Scientist: The target is the methanogenic corrinoid protein MtbC1 from Solirubrobacter: MSLDEHRTDFLDALLARDSARARGVVEAALENGTPVPDLYLSVLAPALREVGHRWAMGELNVAEEHYATAIAQSILDGLSRRLPRAERDGRLAVVTGTPGEQHALGARMVGDFLEADGWEVIQLGPGVPAEDLFALVEREQPDLVALSTATAGALDGVAEVLGGLARLSPRPFVVAGGQVWTASTRSTALELGADHVEQDPRQLVAYLYERIPPPG

The starting binder is a nanobody, numbered sequentially along its chain: QLQLVESGGGLVQAGGSLRLSCTASGFSRTMGWFRQGPGKEREFVASILIILSQTNYADSVKGRFTISRDNAKNTLYLQMNSLKSEDTAVYYCAAGNRTLLREVLGVDDMDYWGKGTRVTVSS

The predicted pose of the binder on its target:
Amino acid sequence: MSLDEHRTDFLDALLARDSARARGVVEAALENGTPVPDLYLSVLAPALREVGHRWAMGELNVAEEHYATAIAQSILDGLSRRLPRAERDGRLAVVTGTPGEQHALGARMVGDFLEADGWEVIQLGPGVPAEDLFALVEREQPDLVALSTATAGALDGVAEVLGGLARLSPRPFVVAGGQVWTASTRSTALELGADHVEQDPRQLVAYLYERIPPPG
Amino acid sequence: QLQLVESGGGLVQAGGSLRLSCTASGFSRTMGWFRQGPGKEREFVASILIILSQTNYADSVKGRFTISRDNAKNTLYLQMNSLKSEDTAVYYCAAGNRTLLREVLGVDDMDYWGKGTRVTVSS
């Protein structure tokens, strides 16, 4: 069964509120040798984007979207333990969603891949106010802040976070990611203060290895 | 430090198949296969970025060769199908501690090497 067939089956299970079926799709893919990163990027993420899209179009209500997200989050918790991992290498990242957004699964997936590449990750949930993020960054002095933004409605929050991070001393390296950025809009994130824009977690991890290599 | 031991080479007729194995003594971020034919320089064949499960292949082997890994056994495989006489070479397993997504890796991108296993494709 292809990754597209797994994605379709997984989405159908989420929409049917069938957590056992959704888990069974993932377990069958693992038994067939599907790598965990492929499940993240080609099954779970696209299915959740489609759930979010249907909610935005009024085809799902909030309860239905929340139930689908909760199932997917439970499955991600199990999958994250199965990712192959490099040893911790001394790099520290703060990974967060944007103030004003309820969805943190994109940030969660980025955090999981960074941890697999040897980063220590402070993974923030949704809804962290910008001032609290700034205080955390000043205290922890991470090598990286990764800000994930899914919707255009959160762009004021992006401007606030990027502007505030740029004023910190020392200034952290900041990556803007998430579905809100396109080829035509990525320059806006850079103008707002991001040091790099990347939507693809595989490309991001490789880029960061070159830009912020492990010490030593 | 990291030791790589290849196996599975041999003599095979054109159009045939072989599977190469490489057992690693430890974890690395990138593993791959290179080959060196008679009178030629060592060239990239295939790679896998372990933590992201990203594979890349040289153009000359795309569609015929498949790289894969058994994480539990810490073993890298190269399944070679539809073999041609130009595939005759010593095949080397390689590993590196860098996270690289380039479509073609060079010898200098890798930190550890096996001793190689010979593949001969007869007409």
């Amino acid at each position: 069964m292809s990754l597209d067939e797994h994605r379709t089956d997984f989405l159908d299970a989420l929409l049917a509120r069938d957590s056992a079926r959704a888990r069974g799709v993932v377990e069958a893919a693992l038994e067939n040798g599907t790598p965990v990163p492929d499940l993240y990027l080609s099954v779970l993420a696209p299915a959740l984007r489609e759930v979010g899209h249907r909610w935005a179009m009024g085809e799902l209500n909030v309860a239905e979207e929340h139930y689908a997200t909760a199932i997917a989050q439970s499955i991600l918790d199990g999958l994250s333990r199965r990712l192959p991992r490099a040893e911790r290498d001394g790099r520290l990242a703060v990974v967060t969603g944007t103030p004003g957004e309820q969805h943190a699964l994109g940030a969660r997936m980025v955090g999981d891949f960074l941890e697999a590449d040897g980063w220590e990750v402070i993974q923030l949930g949704p809804g962290v106010p910008a001032e609290d993020l700034f205080a955390l960054v000043e205290r922890e002095q991470p090598d990286l802040v990764a800000l994930s933004t899914a919707t255009a409605g959160a762009l004021d929050g992006v401007a606030e976070v990027l502007g505030g991070l740029a004023r910190l001393s020392p200034r952290p390296f900041v990556v803007a990611g998430g579905q809100v950025w396109t080829a035509s809009t990525r320059s806006t994130a850079l103008e707002l203060g991001a040091d790099h824009v990347e939507q693809d977690p595989r490309q991001l991890v490789a880029y960061l290895y070159e830009r912020i290599p492990p010490p030593g | 430090q990291l030791q790589l031991v290849e196996s599975g080479g041999g003599l095979v007729q054109a159009g045939g198949s072989l599977r190469l194995s490489c057992t690693a003594s430890g974890f690395s971020r990138t593993m791959g296969w290179f080959r060196q034919g008679p009178g030629k320089e060592r060239e990239f064949v295939a790679s896998i970025l372990i933590i992201l499960s990203q594979t890349n292949y040289a153009d000359s082997v795309k569609g015929r060769f498949t790289i894969s890994r058994d994480n539990a056994k810490n073993t890298l495989y190269l399944q070679m199908n539809s073999l041609k006489s130009e595939d005759t070479a010593v095949y080397y397993c390689a590993a590196g501690n860098r996270t690289l997504l380039r479509e073609v890796l060079g010898v200098d991108d890798m930190d550890y090497w096996g001793k190689g296993t010979r593949v001969t494709v007869s007409s």

Where does it sit?

Colleague: Against several helices and neighbouring loops. All structures and binding changes here are computed predictions, not measurements. Substitutions are in the binder, and the partners they touch belong to the target.

Scientist: N97 makes a backbone hydrogen bond to target Y209. Does N to V at position 97 compromise recognition?

Colleague: Yes, predicted recognition suffers, and no reliable pose emerges. Valine branches next to the backbone, which may distort the loop.

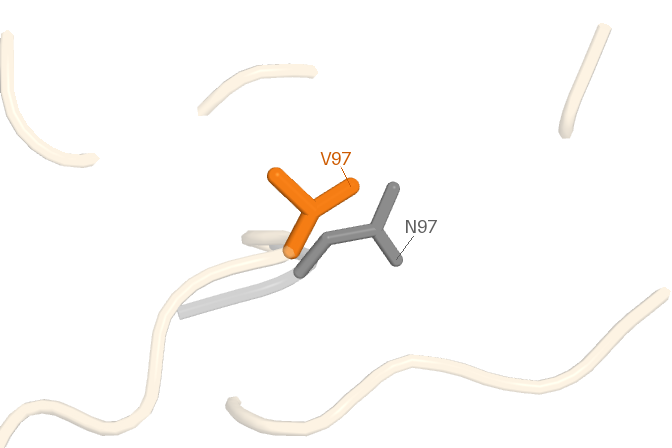
N to V at position 97, old side chain gray and new orange, with no target residue (blue elsewhere) near enough to draw. Throughout, dashed lines are the polar contacts of just the one model drawn; the text counts only contacts that most of the models share.

Scientist: F27 rests on R85 and A86. L52 touches F113, R202 and V205, with a backbone hydrogen bond to R202. True or false: F to H at position 27 plus L to I at position 52 changes binding very little.

Colleague: False; modelled binding deteriorates sharply. The candidate cannot be placed confidently, and either substitution might spoil the packing.

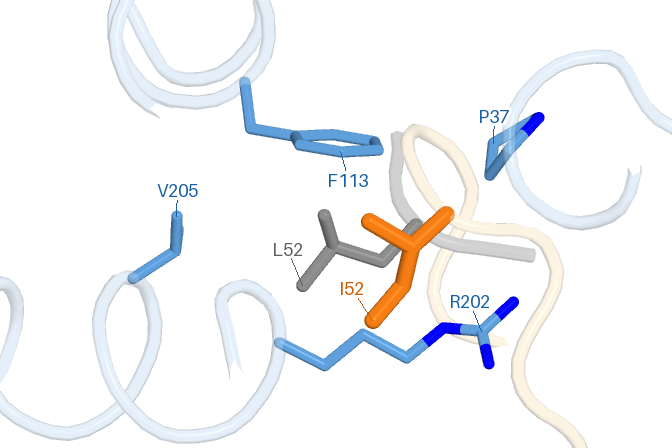
L to I at position 52, overlaid on the earlier pose, with target P37, F113, R202 and V205.

Scientist: Q54, like L52, touches R202. Will L to R at position 52 plus Q to L at position 54 engage the target more strongly?

Colleague: No, far less strongly in the prediction, with no dependable pose. Arginine plausibly clashes with a hydrophobic patch bordered by positive R202, though the other substitution may contribute.

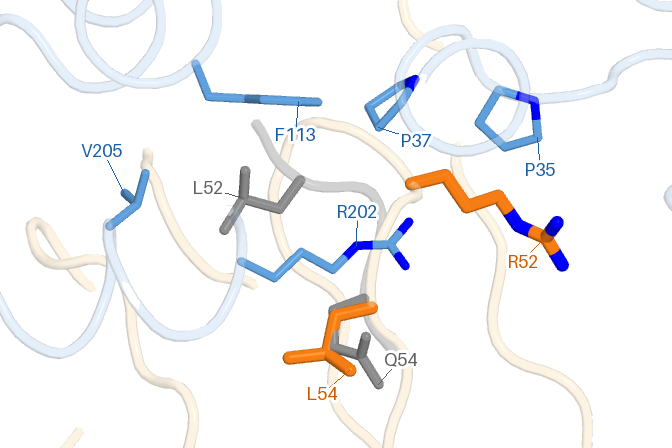
L to R at position 52 and Q to L at position 54, overlaid on the earlier pose near target F113, R202 and V205.

Scientist: R29 forms salt bridges with D89 and D117 and touches Y209, while I51 lies against A116 and D117. How would you categorise R to V at position 29 plus I to V at position 51?

Colleague: As greatly reducing predicted affinity. Placement becomes uncertain; lost charge pairing, reduced packing or both could be responsible.

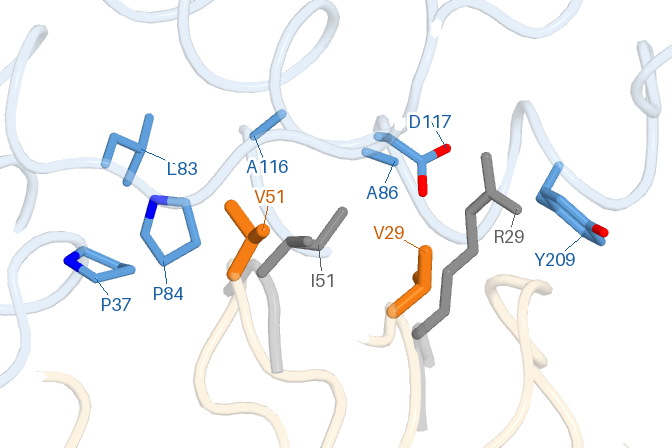
R to V at position 29 and I to V at position 51, near target A116, D117 and Y209.

Scientist: N97 bonds to Y209; T99 hydrogen-bonds to D117 and touches V205, A206 and Y209. What does N to L at position 97 plus T to V at position 99 do to the complex's strength?

Colleague: Nothing notable is predicted, so the start remains our reference. L97 keeps the backbone bond, which needs no particular side chain. V99 touches only A206, suggesting threonine's other contacts are dispensable or compensated.

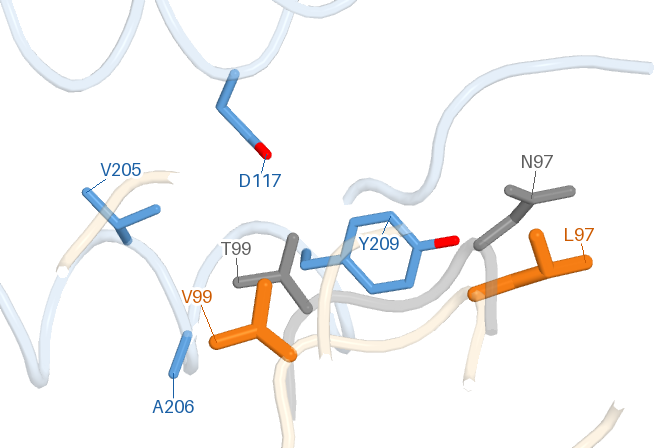
N to L at position 97 and T to V at position 99, with target D117, V205, A206 and Y209.

Scientist: Take F27, on R85 and A86, and L52, on the F113 patch. Does F to W at position 27 plus L to I at position 52 compromise recognition?

Colleague: Yes, severely in the model, leaving no trustworthy pose. Both candidates containing I52 fare badly, hinting that its branching fits poorly, although neither isolates it.

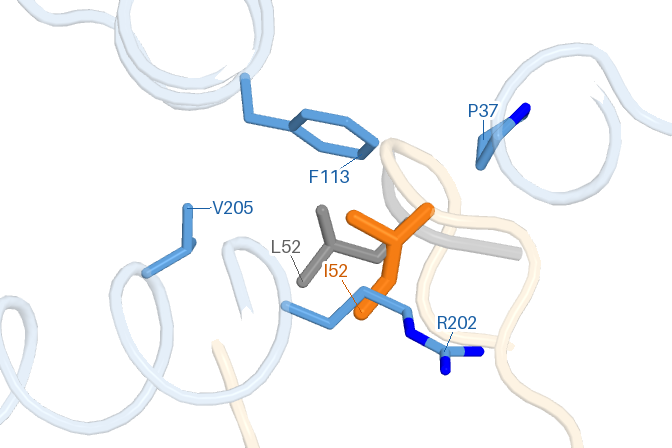
L to I at position 52, with target P37, F113, R202 and V205.

Scientist: L52 occupies that patch, and N97 bonds to Y209. True or false: L to F at position 52 plus N to D at position 97 changes binding very little.

Colleague: False; predicted binding improves, and this becomes the reference. F52 loses the backbone bond but adds P201 to its packing, while D97 keeps its bond. Binder R98 gains a salt bridge to E210, though S53 loses P37 and Q54 loosens from R202. The ring may fill the patch better, but the credit belongs to the pair.

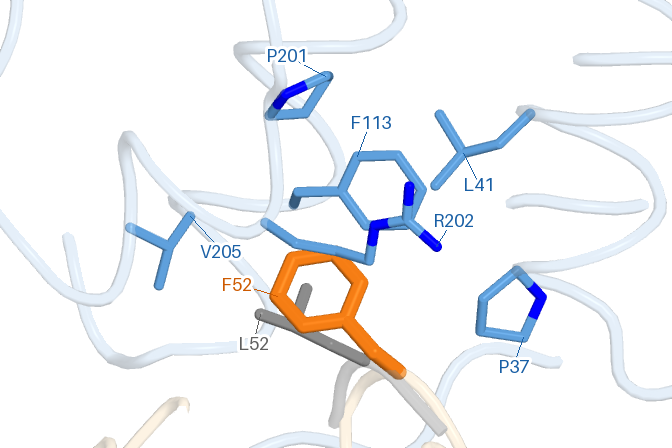
L to F at position 52, with target F113, P201, R202 and V205.

Scientist: M31 has no steady contact, and Q54 now grazes R202. Will M to V at position 31 plus Q to I at position 54 strengthen engagement?

Colleague: No, weaker engagement is expected. Their contacts stay the same, but binder R98 loses its bridge to E210, so the effect may be indirect.

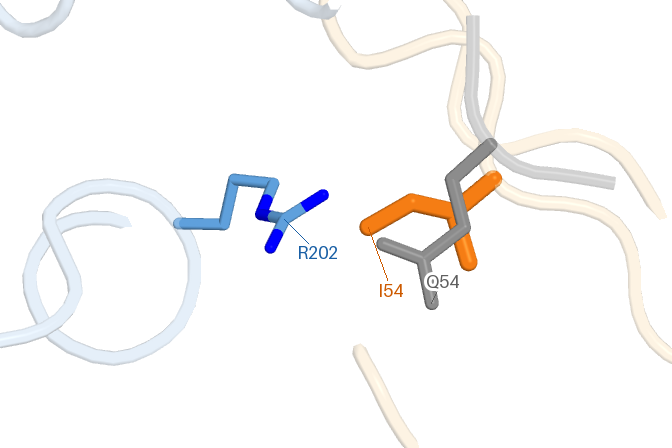
Q to I at position 54, beside target R202.

Scientist: F27 covers P84, R85 and A86; R98 touches Y209 and pairs with E210. Categorise F to E at position 27 plus R to I at position 98.

Colleague: Affinity-reducing, by prediction. E27 merely brushes R85, and I98 keeps only Y209. Binder L100 picks up E210, apparently too little to replace aromatic packing and a salt bridge.

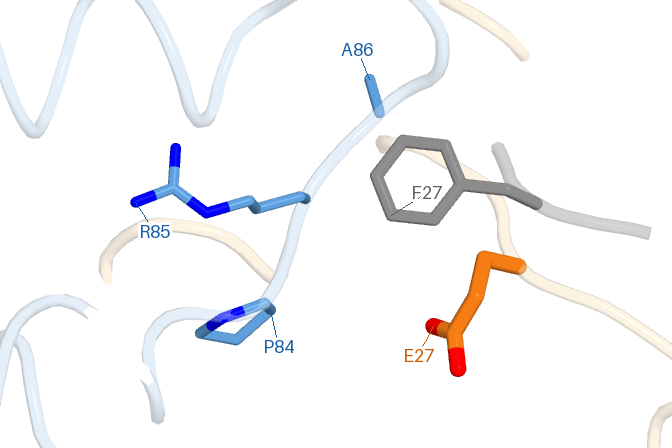
F to E at position 27, with target P84, R85 and A86.

Scientist: I51 sits against A116 and D117, and L100 skims E210. What does I to E at position 51 plus L to N at position 100 do to the complex?

Colleague: It greatly weakens the modelled complex, and no convincing pose remains. Glutamate beside acidic D117 probably brings repulsion, though N100 could also matter.

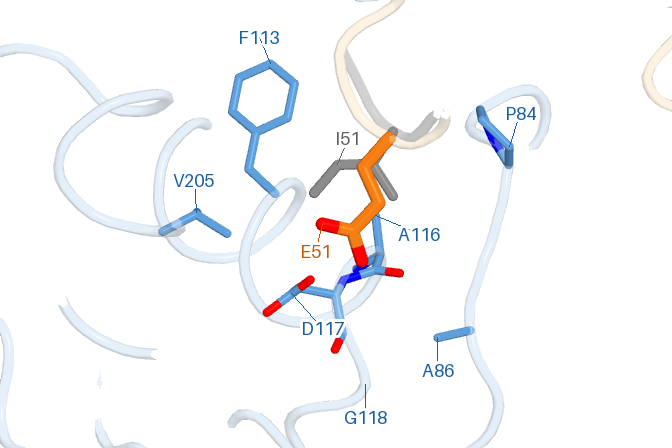
I to E at position 51, overlaid on the earlier pose near target F113, A116 and D117.

Scientist: L101 lies along R202, Q203 and A206. Does L to Q at position 101 compromise recognition?

Colleague: Yes, computed recognition declines. Q101 keeps A206 and hydrogen-bonds to the R202 backbone, but loses Q203, and binder N71 leaves P84. The new bond seemingly cannot repay the lost nonpolar packing.

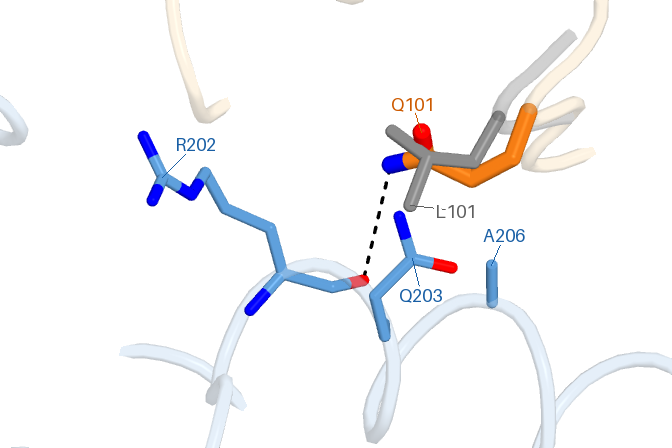
L to Q at position 101, with target R202, Q203 and A206.

Scientist: I50 touches P84. True or false: I to V at position 50 changes binding very little.

Colleague: False; predicted binding improves, making this the reference. V50 still touches P84, so the contacts don't explain the gain.

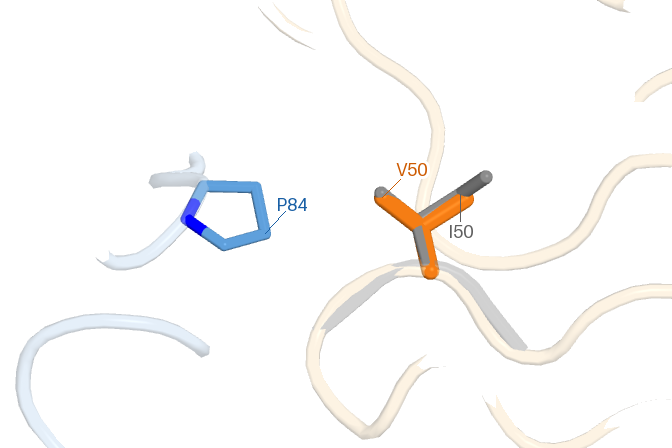
I to V at position 50, beside target P84.

Scientist: F27 covers P84, R85 and A86, while R102 has no lasting contact. Will F to W at position 27 plus R to K at position 102 let the binder engage more strongly?

Colleague: Yes, according to the prediction, and both carry forward. W27 covers the same residues and K102 has no steady partner, while V50 loses P84 and D97 its backbone bond. The broader ring may suit this target loop, though its effect isn't isolated. Its acceptance here casts further suspicion on I52 earlier.

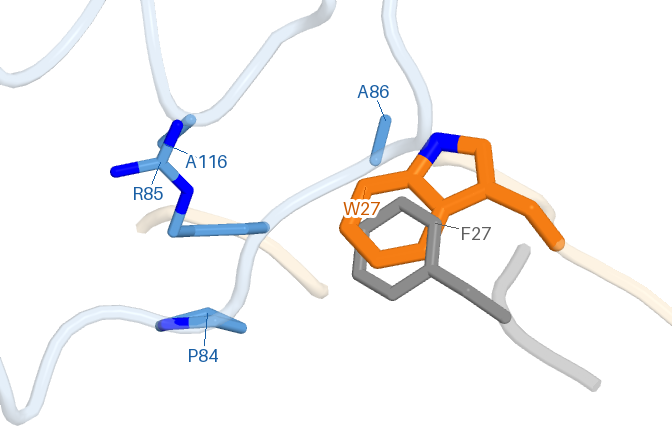
F to W at position 27, with target P84, R85, A86 and A116.

Scientist: W27 rests on that loop, and S53 on P35. Categorise W to Q at position 27 plus S to M at position 53.

Colleague: Predicted to reduce affinity. Q27 holds no steady contact, whereas M53 retains P35, making loss of the ring the likelier cause.

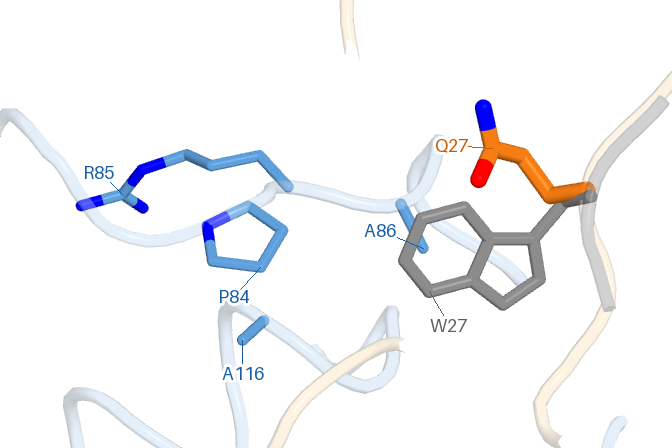
W to Q at position 27, with target P84, R85, A86 and A116.

Scientist: I51 meets A116 and D117; F52 meets F113, P201, R202 and V205. What does I to L at position 51 plus F to Y at position 52 do to the complex's strength?

Colleague: Its computed strength falls steeply. L51 adds P84 and R85, Y52 trades P201 and V205 for P37, and binder T99 loses A206. The added hydroxyl or altered branching may displace the binder's loop.

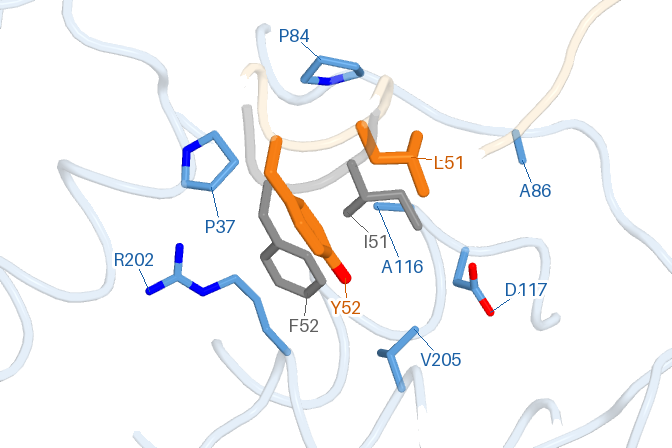
I to L at position 51 and F to Y at position 52, near target P37, P84, D117 and R202.

Scientist: In the reference, Q54 hydrogen-bonds to R202 and T99 touches A206. Does Q to N at position 54 plus T to V at position 99 compromise recognition?

Colleague: No, predicted recognition improves, and both are kept. N54 retains the bond and also nestles against R202, V99 keeps A206, and binder R98 adds packing against E210. The shorter amide may fit more snugly, and valine may suit nonpolar A206, but their contributions aren't separated.

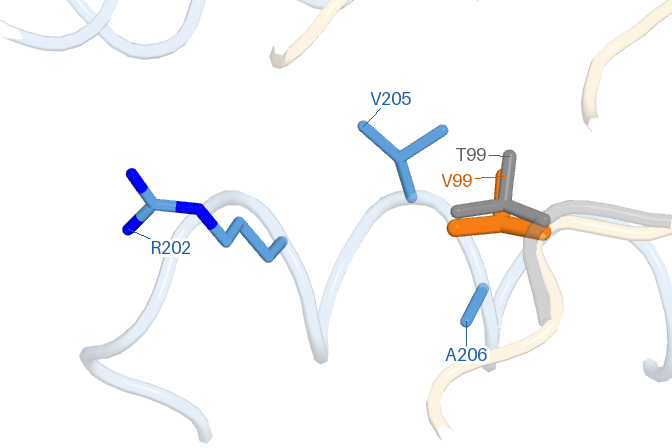
T to V at position 99, with target R202, V205 and A206.

Scientist: Which candidate is best overall?

Colleague: That one, with a confidently modelled interface and predicted binding far better than the start's: QLQLVESGGGLVQAGGSLRLSCTASGWSRTMGWFRQGPGKEREFVASILVIFSNTNYADSVKGRFTISRDNAKNTLYLQMNSLKSEDTAVYYCAAGDRVLLKEVLGVDDMDYWGKGTRVTVSS

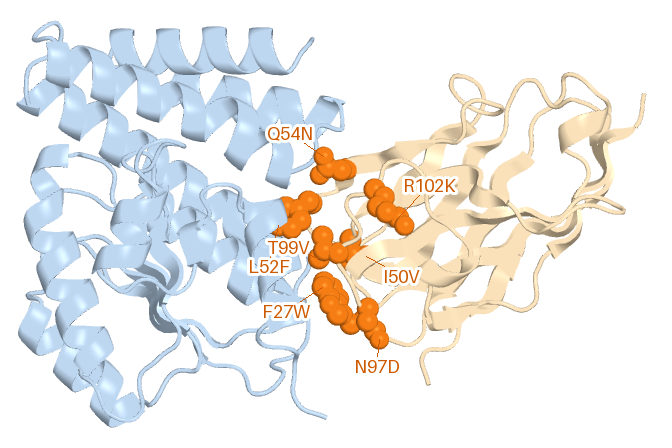
The final complex, target pale blue and binder pale orange, with side chains differing from the start as orange spheres.

Scientist: What does this target want from a binder?

Colleague: The predictions favor two aromatic anchors: binder W27 on target P84 to A86, and F52 among F113, P201, R202 and V205. Aliphatic side chains support them, with I51 against A116 and D117, and V99 and L101 against A206. Positive R29 and R98 pair with target D117 and E210 and lean on Y209, while the small amide N54 bonds to R202. Valine is preferred to isoleucine at position 50.

They disfavor valine at 97 and glutamine at 101. With less certainty, since these substitutions come in pairs, they also argue against polar replacements at 27, an acid at 51, isoleucine, arginine or tyrosine at 52, and removing either salt-bridging arginine.